# Interface replacements in a nanobody against an ABM domain protein

The nanobody covers a two-part surface on its target, an ABM domain-containing protein from Alphaproteobacteria: a largely polar helical face and a neighbouring, more hydrophobic strand, joined by a short loop. All structures and binding effects described here are computed, not measured in a laboratory.

Target sequence: MSRKPVVRMAELEIDPDTLETYRALLTEEIEASLALEDGVLSLSAVSIRDNPNRIRILEVYADQEAYEAHLRTPHFLKYKNQTAHMVTSLTLIEVDPIAMRAKP

Starting nanobody: EVQLVESGGGLVQPGGSLRLSCAASGFTDDDPYESWVRQAPGKGLEWVATINEAIGTIDYVDSVKGRFTISRDNAKKSLYLQMNSLRAEDTAVYYCAKYDYLGDDKFKFYRGQGTLVTVSS

Predicted structure:
């Protein structure tokens, strides 16, 4: 048995008219995911300076099973349902980590 | 060319019912995630309901739970919204919406032109 982390970079463009609501829903989803799912190792979301409707999320899951379970959680489904119409473009890129470190 | 075409809107009194339909065509993938969103006069878009048959979920915004039912006919590739016990605050243009996979890890969320529902005494 081996665990191979799933690492994804999400690149989103958000309708400017809904940006504030989108950011609140994203924050709620991220906090619930880390609080409730042992298999969600890290979710880091940022916006591009000077282009706040352009969002980047680095997502780290313990393995493929953890990623698939995340997609079925009530907090993820709430986020997806309530924000889908706000997202004008979404790209999901599988990435290989070079170095990922955080202080305790 | 992708198209979503809503129909079934109209004028109805409070407490009445309407059934909205959405026909989808031209999508490159038969994505099971489909939604209704609405826009009330002078307001932004609000999510109403989603059906995702791939994972077996149906969900509604709290203000419509128990009154609205989302459903899909897979053979006709049609999405429906049964709206009962309508209230004045349900007045809006209703849009069906669907993800489409564009290749190269990209997705786009499409919505149709909308159908107007007016709930008025």
């Amino acid at each position: 048995m081996s665990r191979k982390p799933v690492v994804r970079m999400a690149e989103l463009e958000i309708d400017p008219d809904t940006l504030e609501t989108y950011r609140a829903l994203l924050t709620e989803e991220i906090e619930a995911s880390l609080a409730l799912e042992d298999g969600v190792l890290s979710l880091s979301a940022v916006s591009i300076r000077d282009n706040p409707n352009r969002i980047r999320i680095l997502e780290v899951y313990a393995d493929q099973e953890a990623y698939e379970a995340h997609l079925r959680t009530p907090h993820f489904l709430k986020y997806k349902n309530q924000t889908a119409h706000m997202v004008t473009s979404l790209t999901l890129i599988e990435v290989d980590p070079i170095a990922m470190r955080a202080k305790p | 060319e992708v198209q979503l075409v809503e129909s079934g809107g109209g004028l109805v009194q409070p407490g009445g019912s309407l059934r909205l339909s959405c026909a989808a065509s031209g999508f490159t993938d038969d994505d099971p995630y489909e939604s209704w969103v609405r826009q009330a006069p002078g307001k932004g878009l609000e999510w109403v309901a989603t059906i995702n048959e791939a994972i077996g979920t149906i969900d509604y915004v709290d203000s419509v739970k128990g009154r609205f039912t989302i459903s899909r006919d897979n053979a006709k590739k049609s999405l429906y919204l049964q709206m009962n016990s309508l209230r004045a605050e349900d007045t809006a243009v209703y849009y069906c919406a669907k993800y489409d996979y564009l290749g190269d890890d990209k997705f786009k969320f499409y919505r149709g032109q909308g159908t107007l529902v007016t709930v008025s005494s």

Numbering is sequential along each chain and follows no antibody scheme. The target's helical face comprises R72, L77, K80, N81, Q82, A84 and H85, the loop supplies V87, and the strand runs from L90 to I93.

The nanobody meets the helical face with Y33 of CDR1, T50, I55 and T57 of CDR2, Y99 and F109 of CDR3, and framework residues L45 and W47. Its CDR3 residues 105 to 107 lie along the target strand, paired to it by backbone hydrogen bonds. Each design carries replacements in the nanobody and is compared with its parent, the best design up to that point.

## 1. D59R/Y99H

D59R/Y99H seems to diminish predicted affinity sharply. In the parent, D59 of CDR2 only grazes target N81, while Y99 rests against target K80 and A84. The variant has no reliable pose. A smaller, more polar ring at 99 may cover that patch less well, although the charge reversal at 59 could also contribute.

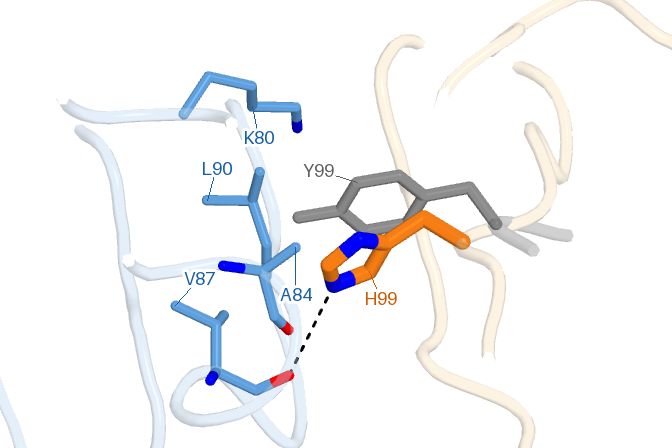
Y99H near target K80, A84, V87 and L90, with the old side chain gray, the new one orange and target residues blue. Here and below, any dashes link polar atoms that lie close in one sampled model; a bond that most other predictions lack is treated as absent in the text.

## 2. Y33V/F107Q/F109V

The Y33V/F107Q/F109V variant's computed affinity probably sinks far below the parent's. Three rings disappear: Y33 from target K80 and N81, F107 from target L90, and F109 from target A84 and H85. No dependable complex emerges, plausibly because so much packing surface is removed at once.

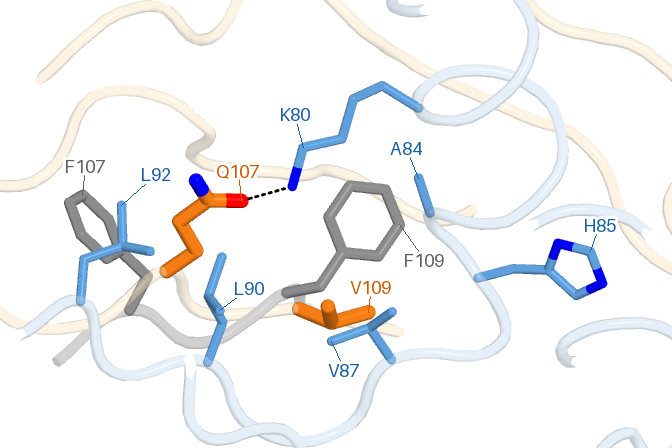
F107Q/F109V beside target A84, H85, L90 and L92.

## 3. D105M/F107E

The D105M/F107E variant is expected to show weaker binding than the parent. D105 and F107 pair through their backbones with target L92 and L90, respectively. The new residues could in principle keep those bonds, but their placement is uncertain. A charged glutamate is likely a poor neighbour for the target's leucine.

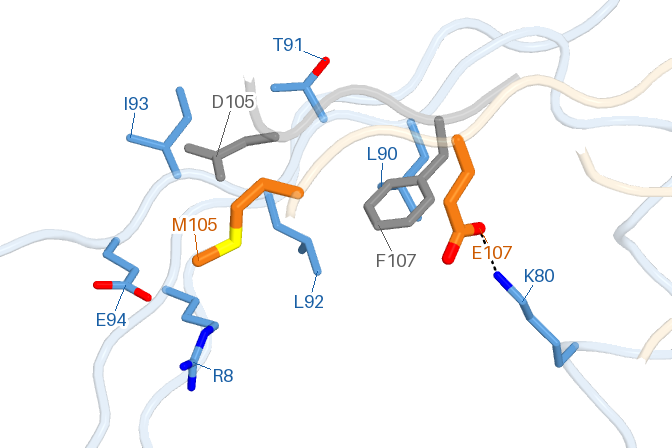
D105M/F107E along target L90, T91, L92 and I93.

## 4. Y33L/T50Q/F107V

Y33L/T50Q/F107V seems to reduce modelled affinity greatly. Both Y33 and T50 hydrogen-bond to target N81 in the parent. Leucine has no polar side chain, glutamine changes the reach at 50, and valine offers target L90 less surface. Without a trustworthy pose, these possible costs remain inferences.

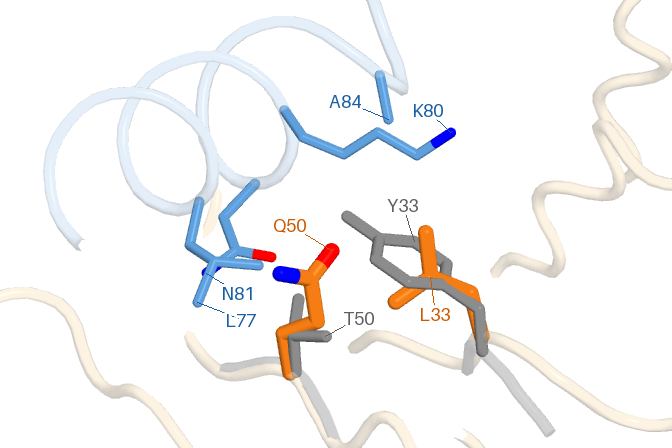
Y33L/T50Q laid onto the parent's pose, with target L77, K80, N81 and A84.

## 5. Y33F/Y99F/F109W

The Y33F/Y99F/F109W variant's predicted affinity probably falls well below the parent's. Positions 33 and 99 lose their hydroxyls near target K80, and a bulkier ring replaces the one against target A84 and H85. The nanobody cannot be placed with confidence, so keeping all three positions aromatic is apparently not enough.

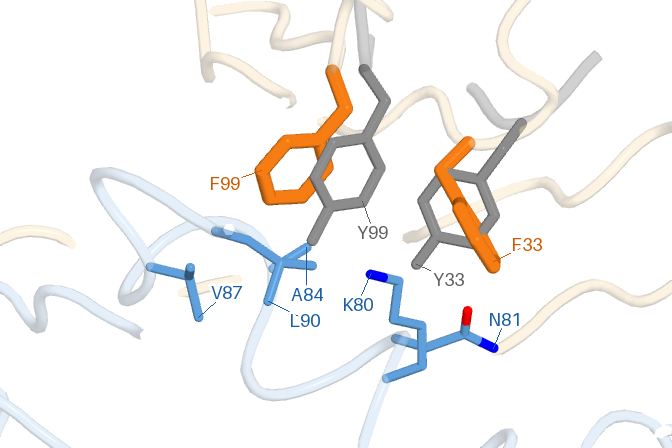
Y33F/Y99F near target K80, N81 and A84.

## 6. I55F/D105I/F109D

The I55F/D105I/F109D variant is predicted to bind much more weakly than the parent. Originally, I55 touches target R72, D105 pairs with target L92, and F109 covers target A84 and H85. The new contacts are unresolved. Burying aspartate where a phenyl ring sat would be costly, which offers one possible explanation.

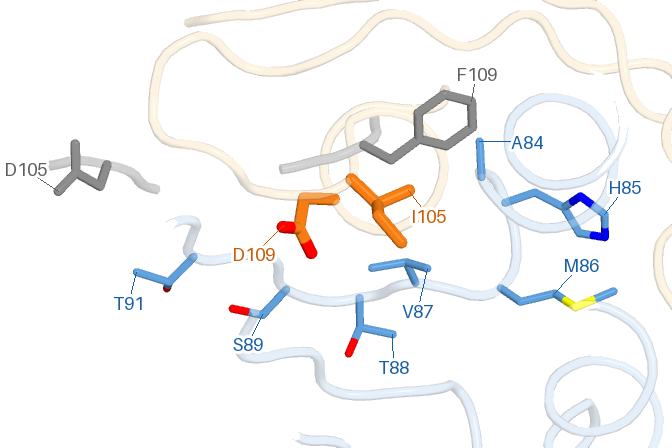
D105I/F109D superimposed on the parent's pose, with target A84, H85, V87 and T91.

## 7. Y33H/T50S

Y33H/T50S appears to cut computed affinity steeply. Both hydrogen-bond partners of target N81 remain polar but become smaller, and no convincing binding mode results. Altered reach or reduced packing may be responsible, but the two replacements cannot be separated.

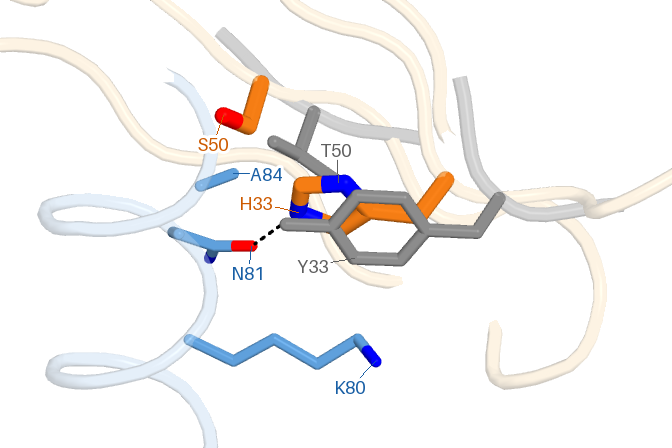
Y33H/T50S beside target K80, N81 and A84.

## 8. I55T/D105S/K106I

The I55T/D105S/K106I variant's modelled affinity probably drops far below the parent's. The original residues lie against target R72, L92 and T91, respectively, and the variant has no well-defined position. Since the hydrogen bond at 105 uses the backbone, the old contacts do not readily explain so large a loss.

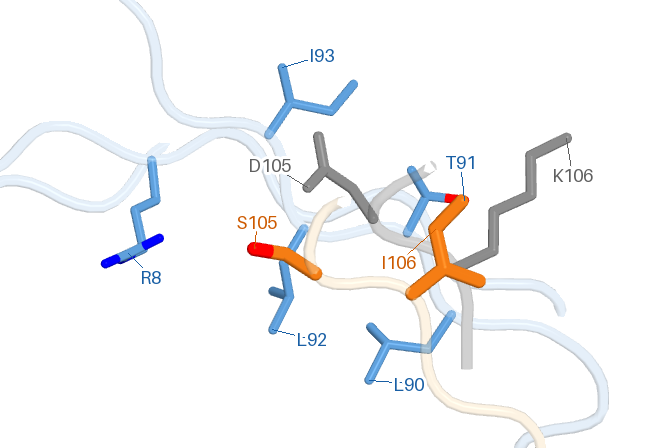
D105S/K106I laid onto the parent's pose, along target L90 to I93.

## 9. Y33E/Y99V/F107M

The Y33E/Y99V/F107M variant is expected to show far weaker binding than the parent. Glutamate might in principle pair with target K80, but no credible pose supports this. As in design 2, three rings are removed, which probably thins the packing over target K80, A84 and L90.

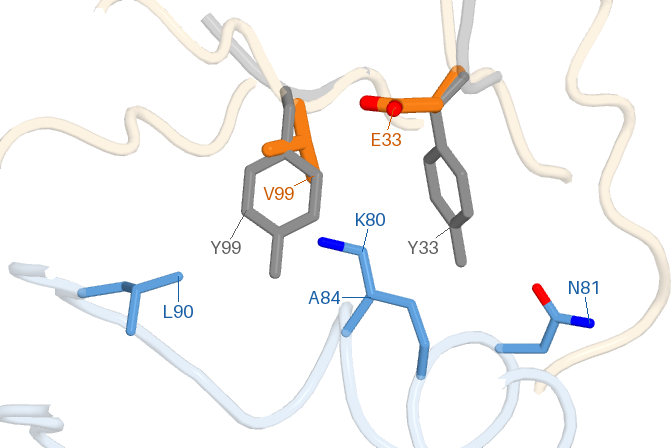
Y33E/Y99V overlaid on the parent's pose, with target K80, N81, A84 and L90.

## 10. Y33F/D104E

Y33F/D104E seems to lower predicted affinity substantially. Y33 hydrogen-bonds to target N81 and the backbone of K80, whereas D104 scarcely reaches target T91. The variant's geometry is uncertain. Keeping a large ring here without its hydroxyl may leave polar target groups covered but unpartnered, though D104E is not excluded as a cause.

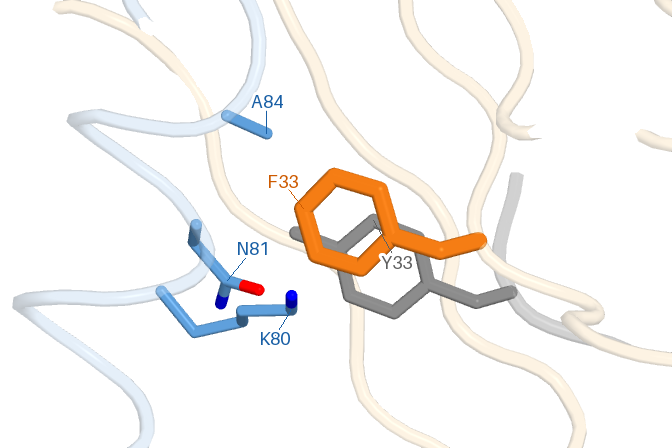
Y33F next to target K80, N81 and A84.

## 11. Y99W/F107W

The Y99W/F107W variant's computed affinity probably rises far above the parent's. W99 retains the contacts with target K80 and A84 and extends to V87 and L90. W107 keeps its backbone hydrogen bond and packing with target L90 and also reaches L92.

The larger indole rings appear to cover more of the nonpolar surface running from helix to strand, although neither replacement is tested alone. This design becomes the parent.

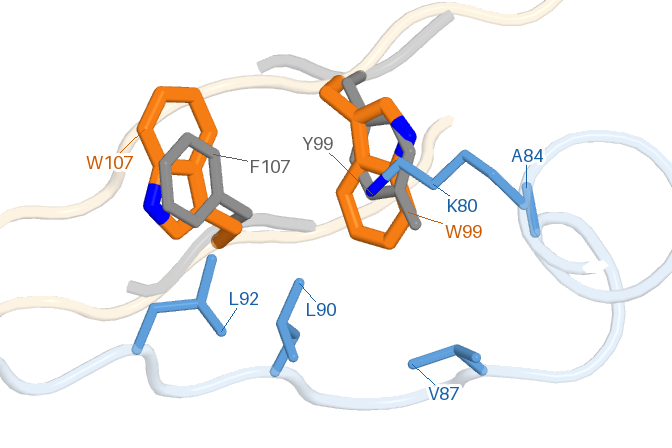
Y99W/F107W with target K80, A84, V87, L90 and L92.

## 12. Y33T/W107A/K108Y

The Y33T/W107A/K108Y variant is predicted to show much weaker binding than its parent. Alanine removes the indole lying on target L90 and L92, and threonine shortens the side chain facing target K80 and N81. K108 has no persistent contact to lose. Lost strand packing is a reasonable inference, but no reliable structure confirms it.

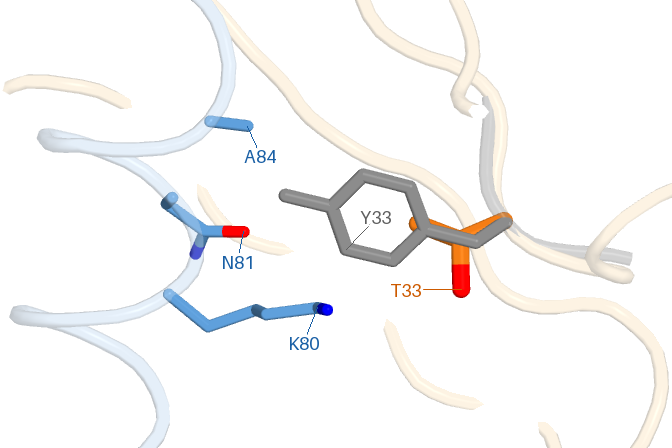
Y33T placed on the parent's pose, near target K80, N81 and A84.

## 13. I55L/W99P/F109S

I55L/W99P/F109S seems to diminish modelled affinity severely. P99 makes no lasting contact where tryptophan spanned target K80, A84, V87 and L90. Position 55 shifts from target R72 to L77, and position 109 leaves target A84 and H85 to hydrogen-bond with the backbones of V87 and T88.

Elsewhere, the nanobody's V37 meets target H85, and W47 and T50 bond to the backbone of target N81, while the earlier hydrogen bonds of Y33, L45 and T50 disappear. The new contacts apparently cannot offset those bonds and the missing aromatic packing.

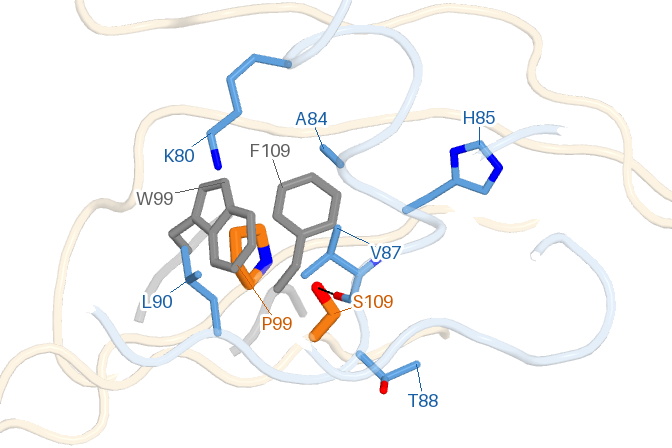
W99P/F109S with target K80, A84, H85, V87, T88 and L90.

## 14. I55Y/K106A

The I55Y/K106A variant's predicted affinity probably sinks well below the parent's. Tyrosine may be too bulky for the place I55 occupies beside target R72, and alanine removes most of the side chain lying along target T91. The modelled complex is too uncertain to distinguish these effects.

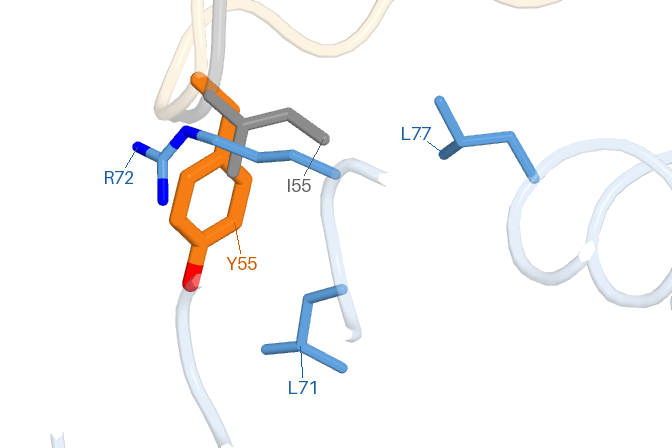
I55Y laid onto the parent's pose, beside target L71, R72 and L77.

## 15. T50Y/W99K

The T50Y/W99K variant is expected to bind far less tightly than the parent. Lysine substitutes a flexible, positive side chain for the indole near target K80, V87 and L90, while tyrosine replaces a compact partner of target N81. No settled pose emerges, and charge repulsion, lost packing and crowding are all plausible.

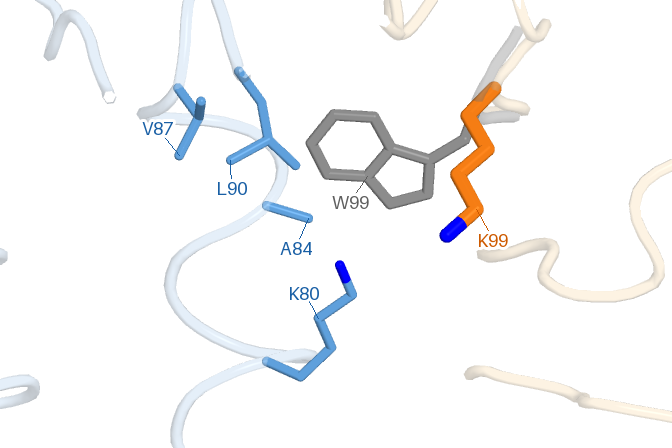
W99K superimposed on the parent's pose, with target K80, A84, V87 and L90.

## 16. I55A/D104E/D105T

I55A/D104E/D105T appears to weaken computed binding greatly. In the parent, I55 meets target R72, D104 brushes target T91, and D105 contacts target L92 and I93. Alanine may give up useful packing, but the new arrangement is unresolved and the cause remains open.

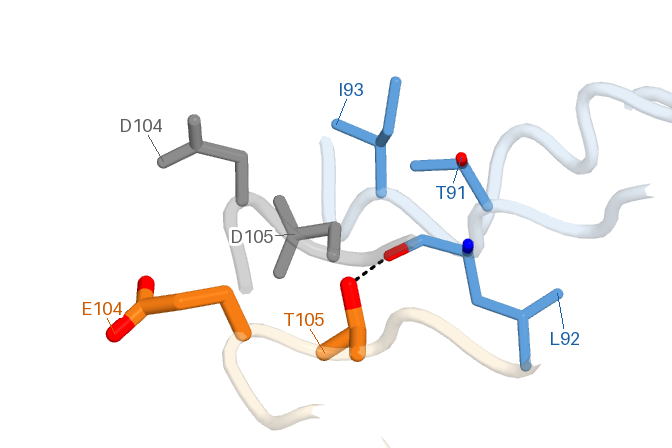
D104E/D105T beside target T91, L92 and I93.

## 17. D59P/D105G

The D59P/D105G variant's modelled affinity probably falls far below the parent's. D59 only skims target L77 and N81, and glycine could still form the backbone bond from 105 to target L92. The variant lacks a dependable pose, and direct contacts explain little. Proline may instead distort the nanobody's own backbone at CDR2.

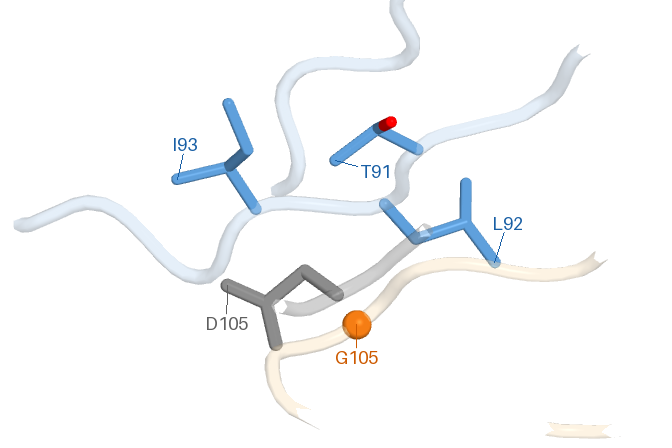
D105G next to target T91, L92 and I93.

## 18. Y33S/I55V/F109Y

The Y33S/I55V/F109Y variant is predicted to show stronger binding than the parent. V55 still rests on target R72, and Y109 on target A84 and H85. S33 gives up the tyrosine's hydrogen bonds and hardly reaches target K80, which now forms a salt bridge with D31 of CDR1. The bond from T50 to target N81 and the contact of W99 with target K80 are also lost.

A small residue at 33 may leave the lysine room to reach D31, but no replacement can be credited individually. This design becomes the parent.

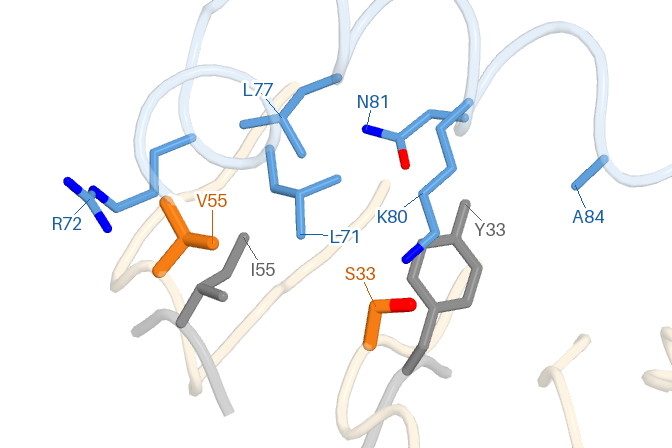
Y33S/I55V with target R72, L77, K80 and N81.

## 19. D104G/D105G

D104G/D105G seems to leave predicted affinity essentially intact. Position 104 remains marginal to target T91. G105 loses the packing against target L92 and I93 but keeps the backbone hydrogen bond to L92, suggesting that the main chain matters most here. This also points toward D59P as the liability in design 17, although the parents differ. The glycines are not carried forward.

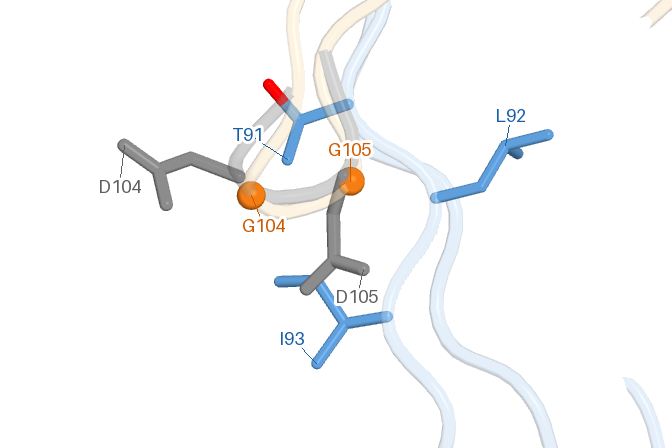
D104G/D105G along target T91, L92 and I93.

## Final design and preferences of the target

The best design overall is design 18, which carries Y33S/I55V/Y99W/F107W/F109Y relative to the start. Its predicted binding is far stronger than that of the starting nanobody, and its interface is modelled with confidence.

Final nanobody: EVQLVESGGGLVQPGGSLRLSCAASGFTDDDPSESWVRQAPGKGLEWVATINEAVGTIDYVDSVKGRFTISRDNAKKSLYLQMNSLRAEDTAVYYCAKWDYLGDDKWKYYRGQGTLVTVSS

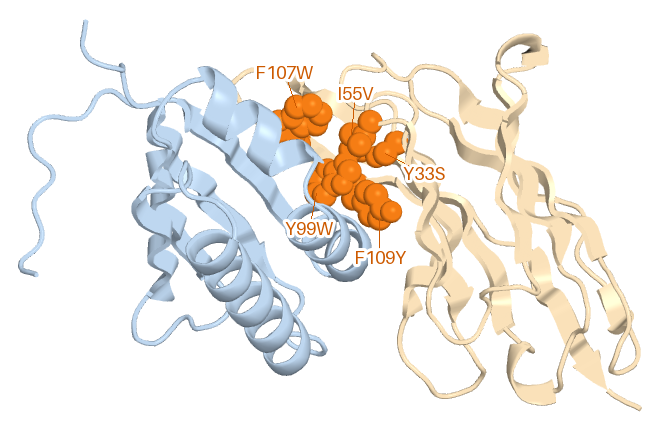
The final complex, with the target pale blue, the nanobody pale orange and side chains that differ from the start as orange spheres.

The predictions chiefly favour large aromatic side chains in CDR3: tryptophan at 99 over target A84, V87 and L90, tryptophan at 107 over target L90 and L92, and tyrosine or phenylalanine at 109 against target A84 and H85. Backbone hydrogen bonds from 105 and 107 secure the target strand, while the side chains at 104 and 105 appear dispensable in the final design.

On the helical face, the favoured arrangement pairs an acidic D31 with target K80, alongside a small serine at 33. It keeps a compact threonine at 50 against target N81 and a branched aliphatic residue at 55 against target R72. Framework L45 and W47, never replaced, cover target H85, N81 and Q82.

The predictions disfavour designs with small or charged residues at 99, 107 or 109, phenylalanine at 33, bulky rings at 50 or 55, or proline at 59. Because every design combines replacements, these cautions are firmer for the combinations tried than for any single position.